# An antibody Fv against a Bradyrhizobium DUF6074 protein

The starting design was an antibody Fv with no settled position on its target, a DUF6074 family protein from an unclassified Bradyrhizobium. Nothing here was measured: the structures were predicted, and each outcome came from comparing the computed interfaces.

Target sequence: MADIIAFPIVRRRAFIRRQATRVAELNTVAGERYIRQQVSCQAESMRRKGIAERQIAFETIAMEAAIRAALWVTKQDLPGGCT

Starting design: VH: QVQLPESGPRLVKPSETLSLTCSVSGEPISNDDYIWTWIRQHPGKGLEWIGNIDYDGNTAYSPSLKTRLTISIDTSKNQFYLRLNSATAADTAVYYCARNLFGVPNLPLILPFMDVWGQGTTVTVSS VL: DIVMTQSPLSLPVTPGEPASISCRSSQSLESSGGTSFLDWYLQKPGQSPQLLIYLMSNRASGVPDRFSGSGSGTYFTLKISRVEAEDVGVYYCMQLLYPPLTFGQGTKVEIK

Computed backbone of the complex, before any changes:
Amino acid sequence: MADIIAFPIVRRRAFIRRQATRVAELNTVAGERYIRQQVSCQAESMRRKGIAERQIAFETIAMEAAIRAALWVTKQDLPGGCT
Amino acid sequence: QVQLPESGPRLVKPSETLSLTCSVSGEPISNDDYIWTWIRQHPGKGLEWIGNIDYDGNTAYSPSLKTRLTISIDTSKNQFYLRLNSATAADTAVYYCARNLFGVPNLPLILPFMDVWGQGTTVTVSS
Amino acid sequence: DIVMTQSPLSLPVTPGEPASISCRSSQSLESSGGTSFLDWYLQKPGQSPQLLIYLMSNRASGVPDRFSGSGSGTYFTLKISRVEAEDVGVYYCMQLLYPPLTFGQGTKVEIK
Repeated sequence: MADIIAFPIVRRRAFIRRQATRVAELNTVAGERYIRQQVSCQAESMRRKGIAERQIAFETIAMEAAIRAALWVTKQDLPGGCT
Repeated sequence: QVQLPESGPRLVKPSETLSLTCSVSGEPISNDDYIWTWIRQHPGKGLEWIGNIDYDGNTAYSPSLKTRLTISIDTSKNQFYLRLNSATAADTAVYYCARNLFGVPNLPLILPFMDVWGQGTTVTVSS
Repeated sequence: DIVMTQSPLSLPVTPGEPASISCRSSQSLESSGGTSFLDWYLQKPGQSPQLLIYLMSNRASGVPDRFSGSGSGTYFTLKISRVEAEDVGVYYCMQLLYPPLTFGQGTKVEIK
């Protein structure tokens, strides 16, 4: 089977920034669950397209790293607002 | 060759504002592949993260400093800045600016690390 | 805040011998994909810090293969298989999982 080259998830910068913003709005437990879910969804999408498992693993690590790096420039507010 | 020289006053009086400039050379500071970072190193101690800024001006600050801290960016001058109000002796440190890689051109990998550091500038807070 | 604790804080070495530095985090740094958001930096005498290892086990460009990183969850190790005189300096681990970004206290490696 010919290798299929995936479009790098990390080049979807608006998408990555939206994920980081969403994580920053959640508490730690919910934020971690959200990241895991989003990474899993992308891995399943790539698998359906026939992308090799080795490249899927690479892309999912890169995606999570990008989301976390974007948190480094995302204001950390308390979820649900402080009263 | 990317370089990040830090500049500013080396001596600051207590209660005054500590102000530093990081001048980015060798590339545009507006490159959205990078996050720009301030780090400091206290005498006889380790490294402490101060805060980050991106080219759009989004910031995240160390909770211990955030009430006194402003980080800003001027893309037209290719510089980013540190302002720390109400300086005390505890703010005496070597201050570094650094570049965090957000994306790697030609590679599908984000490398979450500080790949370029300035040479550091010593700031002393004393009367 | 995630607390990073290094051991030992001082490590005298003889050139040619192995060295090992540990780093412990107050919570798991493990990603959903199994890697860990942990870097190692070396600050040589009179120099700025430089990256050695990223994402727990990946060597930065130009770093010799005598350096290796490993670990899982909350416990991480940097190993130098055969220390050279140029390896002296202060080694720092840093977590990149969640802000505030935090460093270990540093481990000073010096020739005894």

Numbering runs sequentially along each chain and follows no antibody scheme. Binder residues are marked VH or VL, and unmarked residues belong to the target. Each design was made from, and compared with, the best one so far, called the parent.

## The binder loops and the target's helical face

With VH I35V, N58R and T59S and VL G33T introduced, the predicted verdict for binding was improvement. The Fv now had a defined pose. VH Val35, in CDR-H1, lay against Val73. In CDR-H2, VH Arg58 rested on Val73 and on Arg17, despite the like charge, while VH Ser59 grazed Val73 through Lys75. In CDR-L1, VL Thr33 met Ile61 and hydrogen-bonded to Glu64 through its backbone. No single replacement could take the credit, and all four were carried forward.

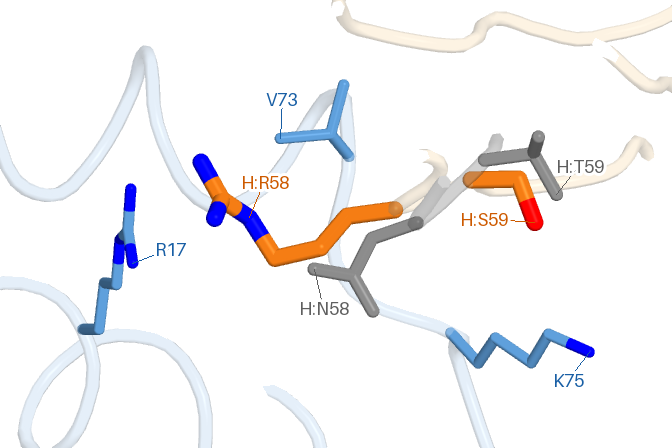
VH N58R and T59S near target Arg17, Val73 and Lys75, with old side chains in gray, new ones in orange and target residues in blue. Throughout, dashed lines are the polar contacts of just the one model drawn; only those that persist from model to model count as bonds in the text.

VH P112Y with VL S32K made what was predicted to be a far poorer binder than the parent. VH Pro112, in CDR-H3, had only brushed Trp72, whereas VL Ser32 had bonded to Glu64 through both backbone and side chain. The variant could not be placed reliably. Lysine might seem a natural partner for glutamate, but either larger side chain may have been hard to fit, and losing proline may have reshaped its loop.

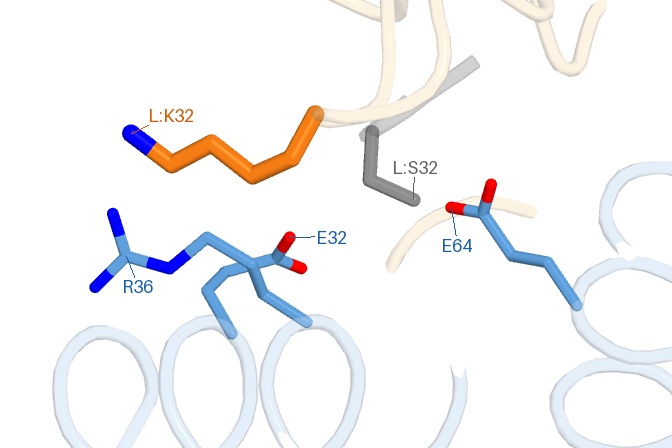
VL S32K with target Glu32, Arg36 and Glu64.

The computed binding call for VH S59M and I110M with VL L97E and Y98I was a loss. In the parent, VH Ile110 covered Ala65 and Ala66, and VH Ser59 made only glancing contact. In CDR-L3, VL Leu97 lay on Arg68 and bonded to it through its backbone, while VL Tyr98 touched Val23 and Thr28 and bonded to the Val23 backbone. No dependable pose remained. Isoleucine cannot supply tyrosine's hydroxyl, though that was only one possible cause.

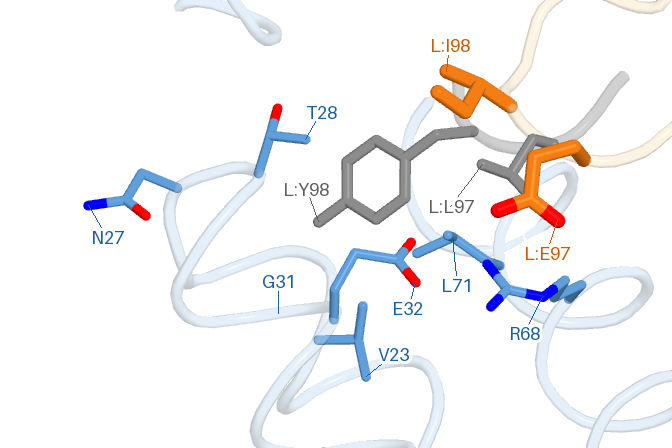
VL Y98I and L97E among target residues including Val23, Thr28, Arg68 and Leu71.

## Around Arg36, Glu64 and Trp72

In the variant carrying VH N100L and VL S32A, modelled recognition of the target was better. VL Ala32 gave up the serine's side-chain bond to Glu64, kept the backbone bond and settled against Arg36, so the hydroxyl appeared dispensable. VH position 100, in CDR-H3, had no persistent target contact before or after, but elsewhere the backbone of VL Leu96 gained a hydrogen bond to Trp72. This design became the parent.

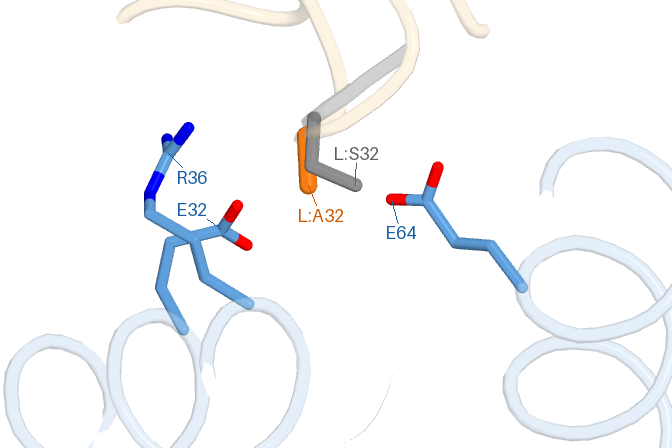
VL S32A with target Glu32, Arg36 and Glu64.

Introducing VH D54F and VL A32Y gave a decline in predicted binding. VH Phe54 lay on Val73, as the aspartate had. VL Tyr32 reached Val39 as well as Arg36 but lost the backbone bond to Glu64, and the VL Leu96 bond to Trp72 also went. A new backbone pairing of VH Ser59 with Lys75 did not make up the difference. Like the earlier lysine, tyrosine may have been too large to let CDR-L1 sit close to Glu64.

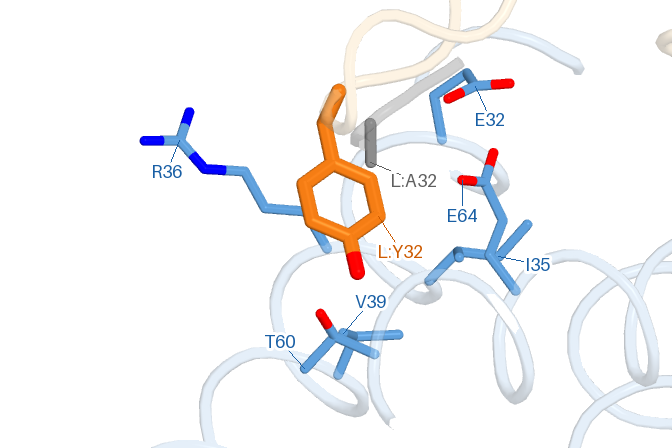
VL A32Y among target residues including Arg36, Val39 and Glu64.

When VH R58W and I110M and VL L96V and P99F were introduced, the computed verdict was severe impairment. The model no longer found a convincing pose. All four original residues had touched the target: VH Arg58 at Arg17 and Val73, VH Ile110 at Ala65 and Ala66, VL Leu96 at Trp72, and VL Pro99 at Leu71, Trp72 and Gln76. The new aromatic rings may have crowded an already occupied surface.

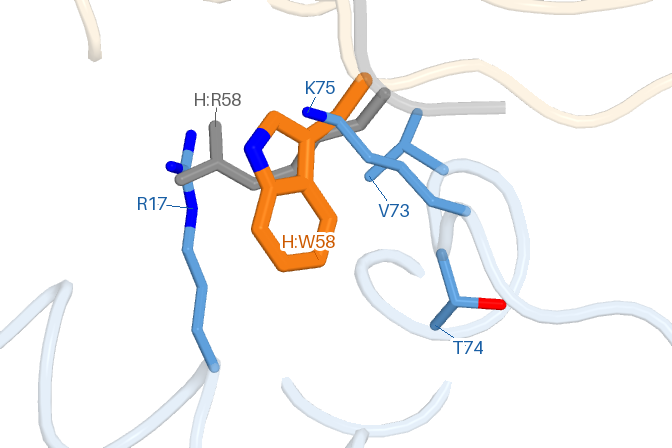
VH R58W with target Arg17, Val73, Thr74 and Lys75.

## CDR-H3 and CDR-L1 along the helix

VH Y61R and L109D yielded a binder expected to be poorer than the parent. Neither residue at VH position 61 engaged the target consistently. VH Leu109 had rested on Ala62, a contact the aspartate did not keep, and neighbouring VH Ile110 came away from Ala65 and Ala66. VL Leu96 lost its bond to Trp72, although VL Tyr98 gained contact with Glu32. A carboxylate probably suited this alanine-rich patch badly, since methyl groups offer nothing in exchange for its bound water.

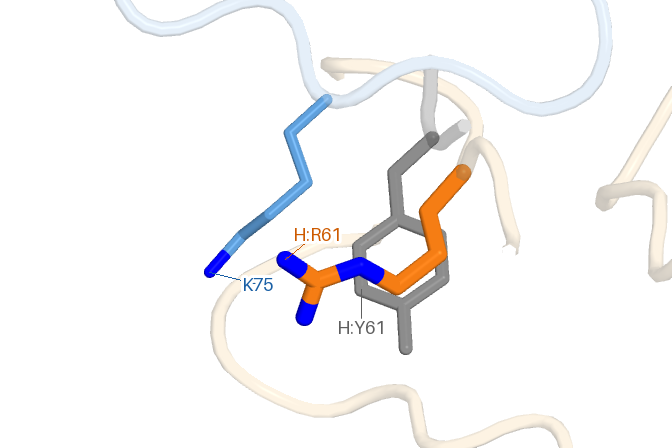
VH Y61R with target Lys75.

For VH D33Y with VL T35Q, the predicted binding call was a gain. The replaced residues explained little themselves: VH position 33 made no lasting contact in either form, and VL Gln35 only just reached Ile61. Elsewhere, VH Leu100 and VH Pro112 closed onto Trp72 and VL Thr33 picked up Thr60, while VH Ile110 lost Ala66. The benefit may therefore have come indirectly, through how the loops sat. Both replacements were kept.

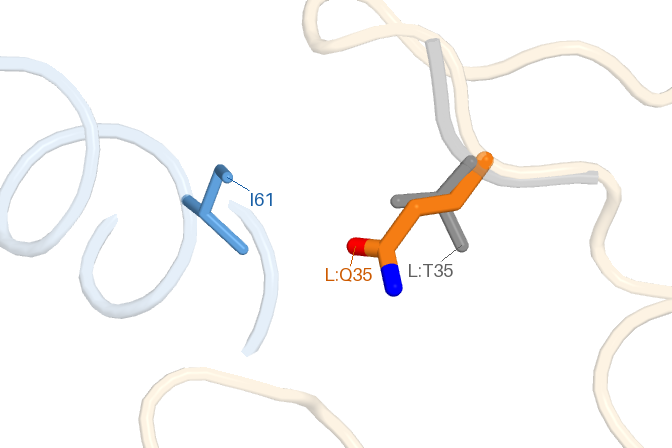
VL T35Q with target Ile61.

In the variant with VH F102L, L107I and L109T and VL L96I, computed recognition was poorer. VH Phe102 had spanned Ala65, Ala66 and Ala69, whereas leucine reached only Ala69. VL Ile96 still touched Trp72 but lacked the backbone bond, and VH Pro112 lost its contact with that residue. VH positions 107 and 109 had no stable contact in this parent or the variant. Thinner coverage of the alanines and Trp72 was a plausible cause.

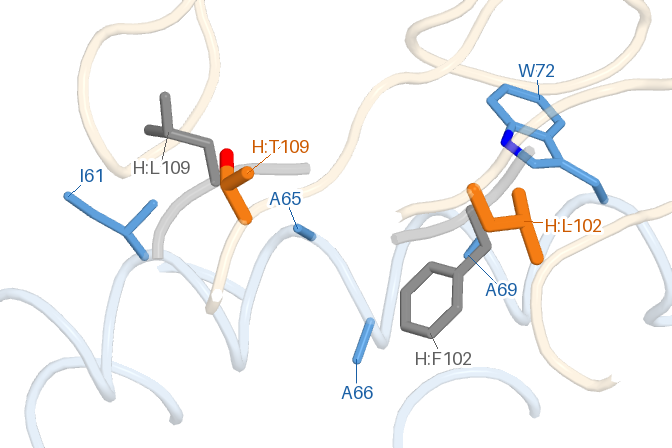
VH F102L and L109T with target Ile61, Ala65, Ala66, Ala69 and Trp72.

Introducing VH F102H and VL T33W produced essentially no shift in predicted binding. VH His102 kept Ala69 and exchanged Ala65 and Ala66 for Trp72. VL Trp33 stayed on Thr60 and Ile61 but lost the threonine's bonds to Glu64. VL Ser31 also let go of Glu64, and VL Leu101 of Trp72. In return, VH Ile110 gained Ala69 and Trp72, and VL Gln27 bonded to the Thr28 backbone. The changes seemed to cancel, and the parent stayed.

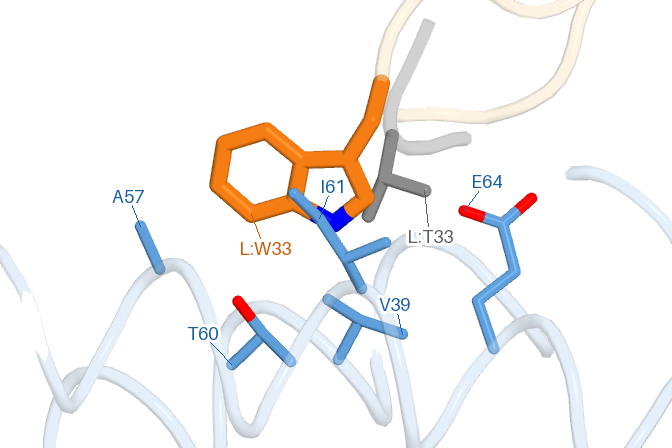
VL T33W among target residues including Thr60, Ile61 and Glu64.

With VH F102K and VL T33S introduced, the modelled verdict for binding was improvement. VH Lys102 likewise left Ala65 and Ala66 to lie against Ala69 and Trp72, a reasonable place for a long aliphatic chain with a cationic tip. VL Ser33 gave up Thr60 and the side-chain bond to Glu64 but kept Ile61 and, unlike tryptophan, the backbone bond. VL Gln27 now rested on Thr28 and bonded to its backbone and side chain, while the same VL Ser31 and VL Leu101 contacts were lost. Either replacement could have made the difference, and both entered the parent.

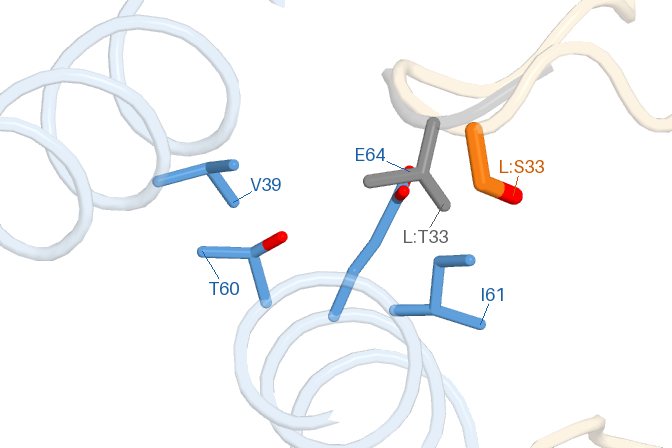
VL T33S with target Val39, Thr60, Ile61 and Glu64.

## Trp72, Val73 and the loop beyond

The computed binding call for VH A60L with VL F37Y was a loss. VL Tyr37 lay on Arg68 as the phenylalanine had, and VH Leu60 added Trp72 to the alanine's contact with Val73. However, VH Ser59 lost the backbone pairing it had by then formed with Val73 and Lys75, and VL Gln27 lost its bond to the Thr28 backbone. The larger leucine may have propped CDR-H2 away from the target's main chain.

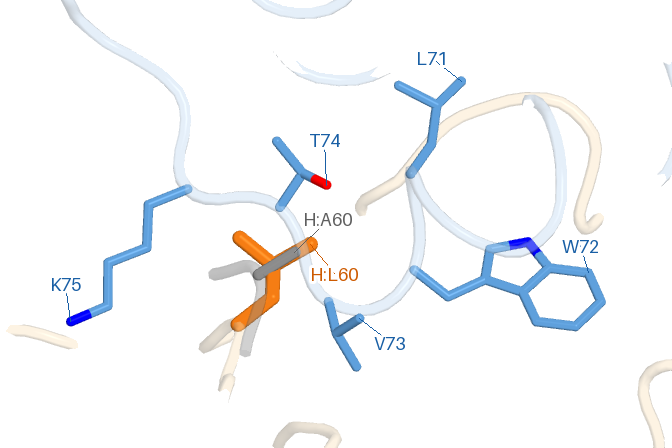
VH A60L beside target Leu71 through Lys75.

In the VH P112V and VL L96S variant, the predicted call was a large loss of binding. VH Val112 still contacted Trp72, but VL Ser96 merely skimmed it, without the leucine's backbone bond. VH Lys102 left Trp72, VH Asp56 lost its salt bridge to Arg17, and VL Tyr98 traded a bond to the Glu32 backbone for one to that of Val23. Bonds from VL Ser31 to Glu64 and VL Leu97 to Arg68 did not compensate. The replaced residues may have helped shape the loops around Trp72.

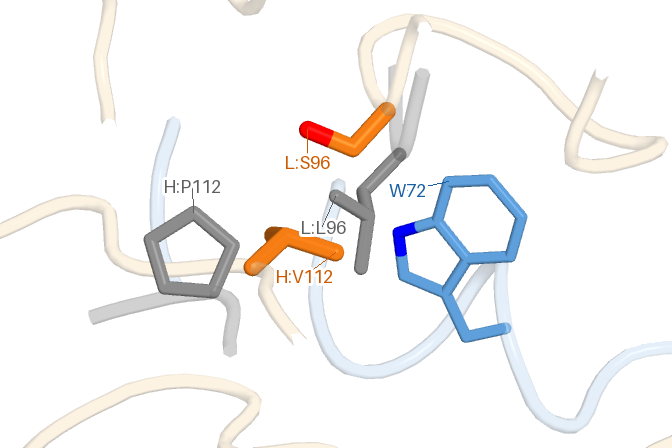
VH P112V and VL L96S with target Trp72.

With VH K102T and VL L96S together, modelled recognition was poorer. VH Thr102 held Ala69 but not Trp72, and VL Ser96 again lacked the backbone bond to Trp72. The VH Ser59 pairing and the VL Tyr98 bond to the Glu32 backbone disappeared, though VL Leu97 bonded to Arg68 and VL Leu101 reached Trp72. Both designs with VL Ser96 had now fallen behind, which cast suspicion on it without isolating it.

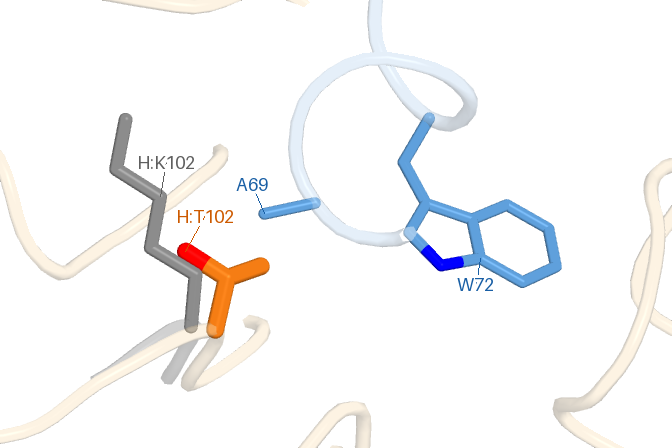
VH K102T with target Ala69 and Trp72.

Introducing VH N52Y, R58E and L100I with VL S31Q brought a steep decline in predicted binding. In the parent, VH Asn52 bonded to the Trp72 backbone, VH Leu100 lay against Trp72, and the VL Ser31 backbone bonded to Arg36. VH Arg58 sat near Arg13 and Arg17, so glutamate looked attractive on charge alone, yet the variant had no reliable pose. The arginine's packing may have mattered more than its charge, or the other replacements may have masked a benefit.

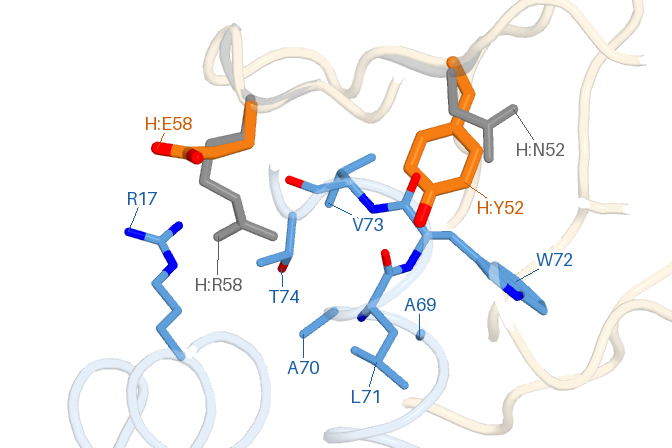
VH R58E and N52Y, with the variant laid onto the parent's pose, near target residues including Arg17, Trp72 and Val73.

## The light-chain loops and their heavy-chain partners

When VH K102T and VL S33T were introduced, the predicted verdict was impairment. The local contacts did not explain it, because VH Thr102 kept Ala69 and Trp72 this time, and VL Thr33 kept the serine's contacts while engaging Glu64 more fully. Farther away, VL Leu97 gained a bond to Arg68, but VL Gln27 and VL Tyr98 lost their bonds to the backbones of Thr28 and Glu32, respectively, which may have mattered more.

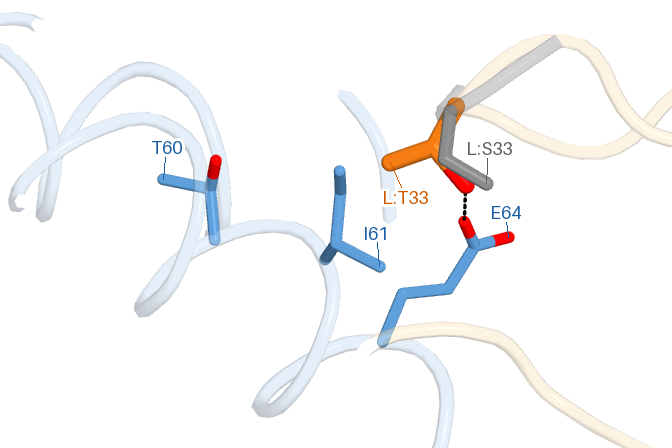
VL S33T with target Thr60, Ile61 and Glu64.

VH S59H with VL S31D made a binder expected to be far poorer than the parent. Both serines had worked through their backbones, VH Ser59 with Val73 and Lys75 and VL Ser31 with Arg36, and the variant could not be positioned with any certainty. Main-chain bonds need a close approach and the right local conformation, which a ring or a new charge could have upset.

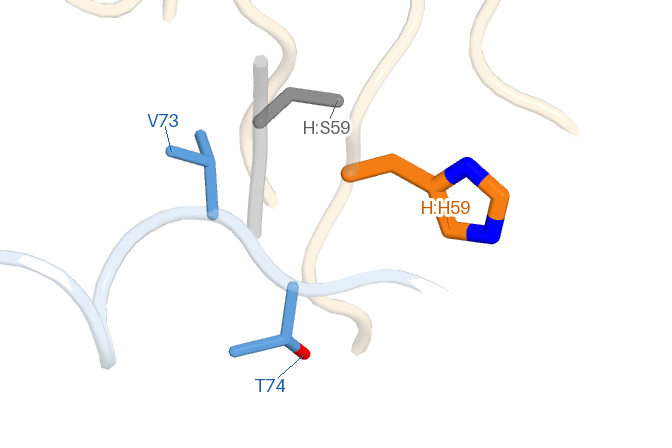
VH S59H with target Val73 and Thr74.

The computed binding call for VH L100E with VL P99I was a large loss. VH Leu100 had lain against Trp72, and VL Pro99 against Leu71 and Trp72, and no trustworthy pose survived their replacement. Burying a carboxylate there would probably have been costly, and removing the proline may have altered the turn of CDR-L3.

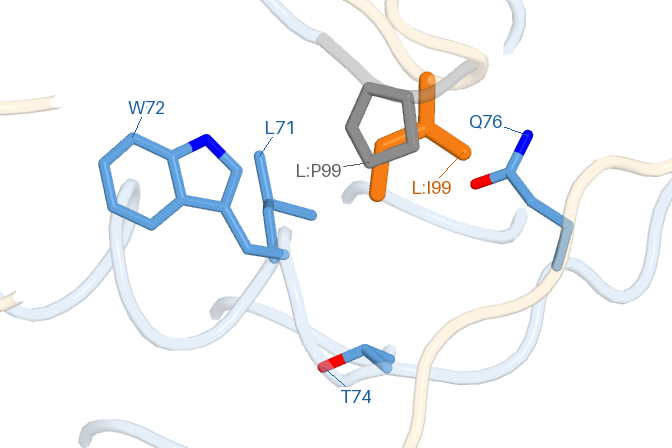
VL P99I, with the variant laid onto the parent's pose, near target Leu71, Trp72, Thr74 and Gln76.

## The whole interface

The best design overall was the one that added VH F102K and VL T33S. Relative to the start it carried VH D33Y, I35V, N58R, T59S, N100L and F102K, and VL S32A, G33S and T35Q. Its predicted binding was far better than that of the start, though the modelled interface was only moderately certain.

Final design: VH: QVQLPESGPRLVKPSETLSLTCSVSGEPISNDYYVWTWIRQHPGKGLEWIGNIDYDGRSAYSPSLKTRLTISIDTSKNQFYLRLNSATAADTAVYYCARLLKGVPNLPLILPFMDVWGQGTTVTVSS VL: DIVMTQSPLSLPVTPGEPASISCRSSQSLESASGQSFLDWYLQKPGQSPQLLIYLMSNRASGVPDRFSGSGSGTYFTLKISRVEAEDVGVYYCMQLLYPPLTFGQGTKVEIK

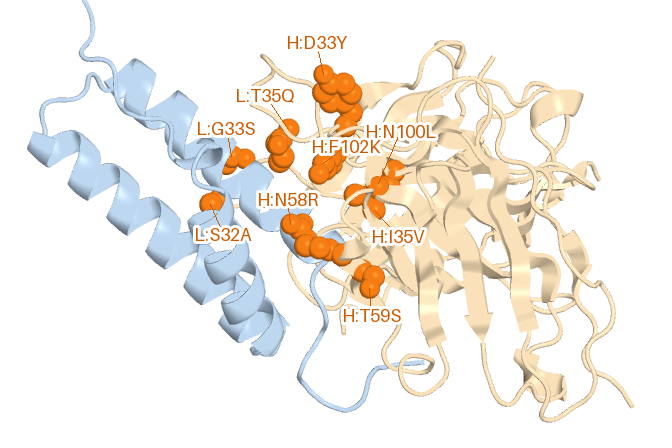
The whole final complex, with the target in pale blue, the binder in pale orange and side chains that differ from the start as orange spheres.

The predictions favored a binder that enclosed Trp72 with aliphatic side chains: VH Leu100, Ile110 and Pro112, the long stem of VH Lys102, and VL Pro99, supported by a backbone bond from VL Leu96. Around Val73 they favored compact residues, VH Val35, Ser59 and Ala60, with CDR-H2 pairing with the target's main chain. VH Asp56 supplied the countercharge for Arg13 and Arg17. On the light-chain side, small residues at VL positions 31 to 33 presented their backbones to Arg36 and Glu64, while VL Gln27 and VL Tyr98 combined packing with hydrogen bonds between Thr28 and Glu32.

The predictions went against designs with bulk at VL position 32 or VH positions 59 and 60, acidic residues at VH positions 100 and 109, or replacements of VL Leu96, VL Pro99 or VH Pro112. Because replacements always came in groups, these preferences remain inferences, but added side-chain contact seldom appeared to repay the loss of backbone hydrogen bonds.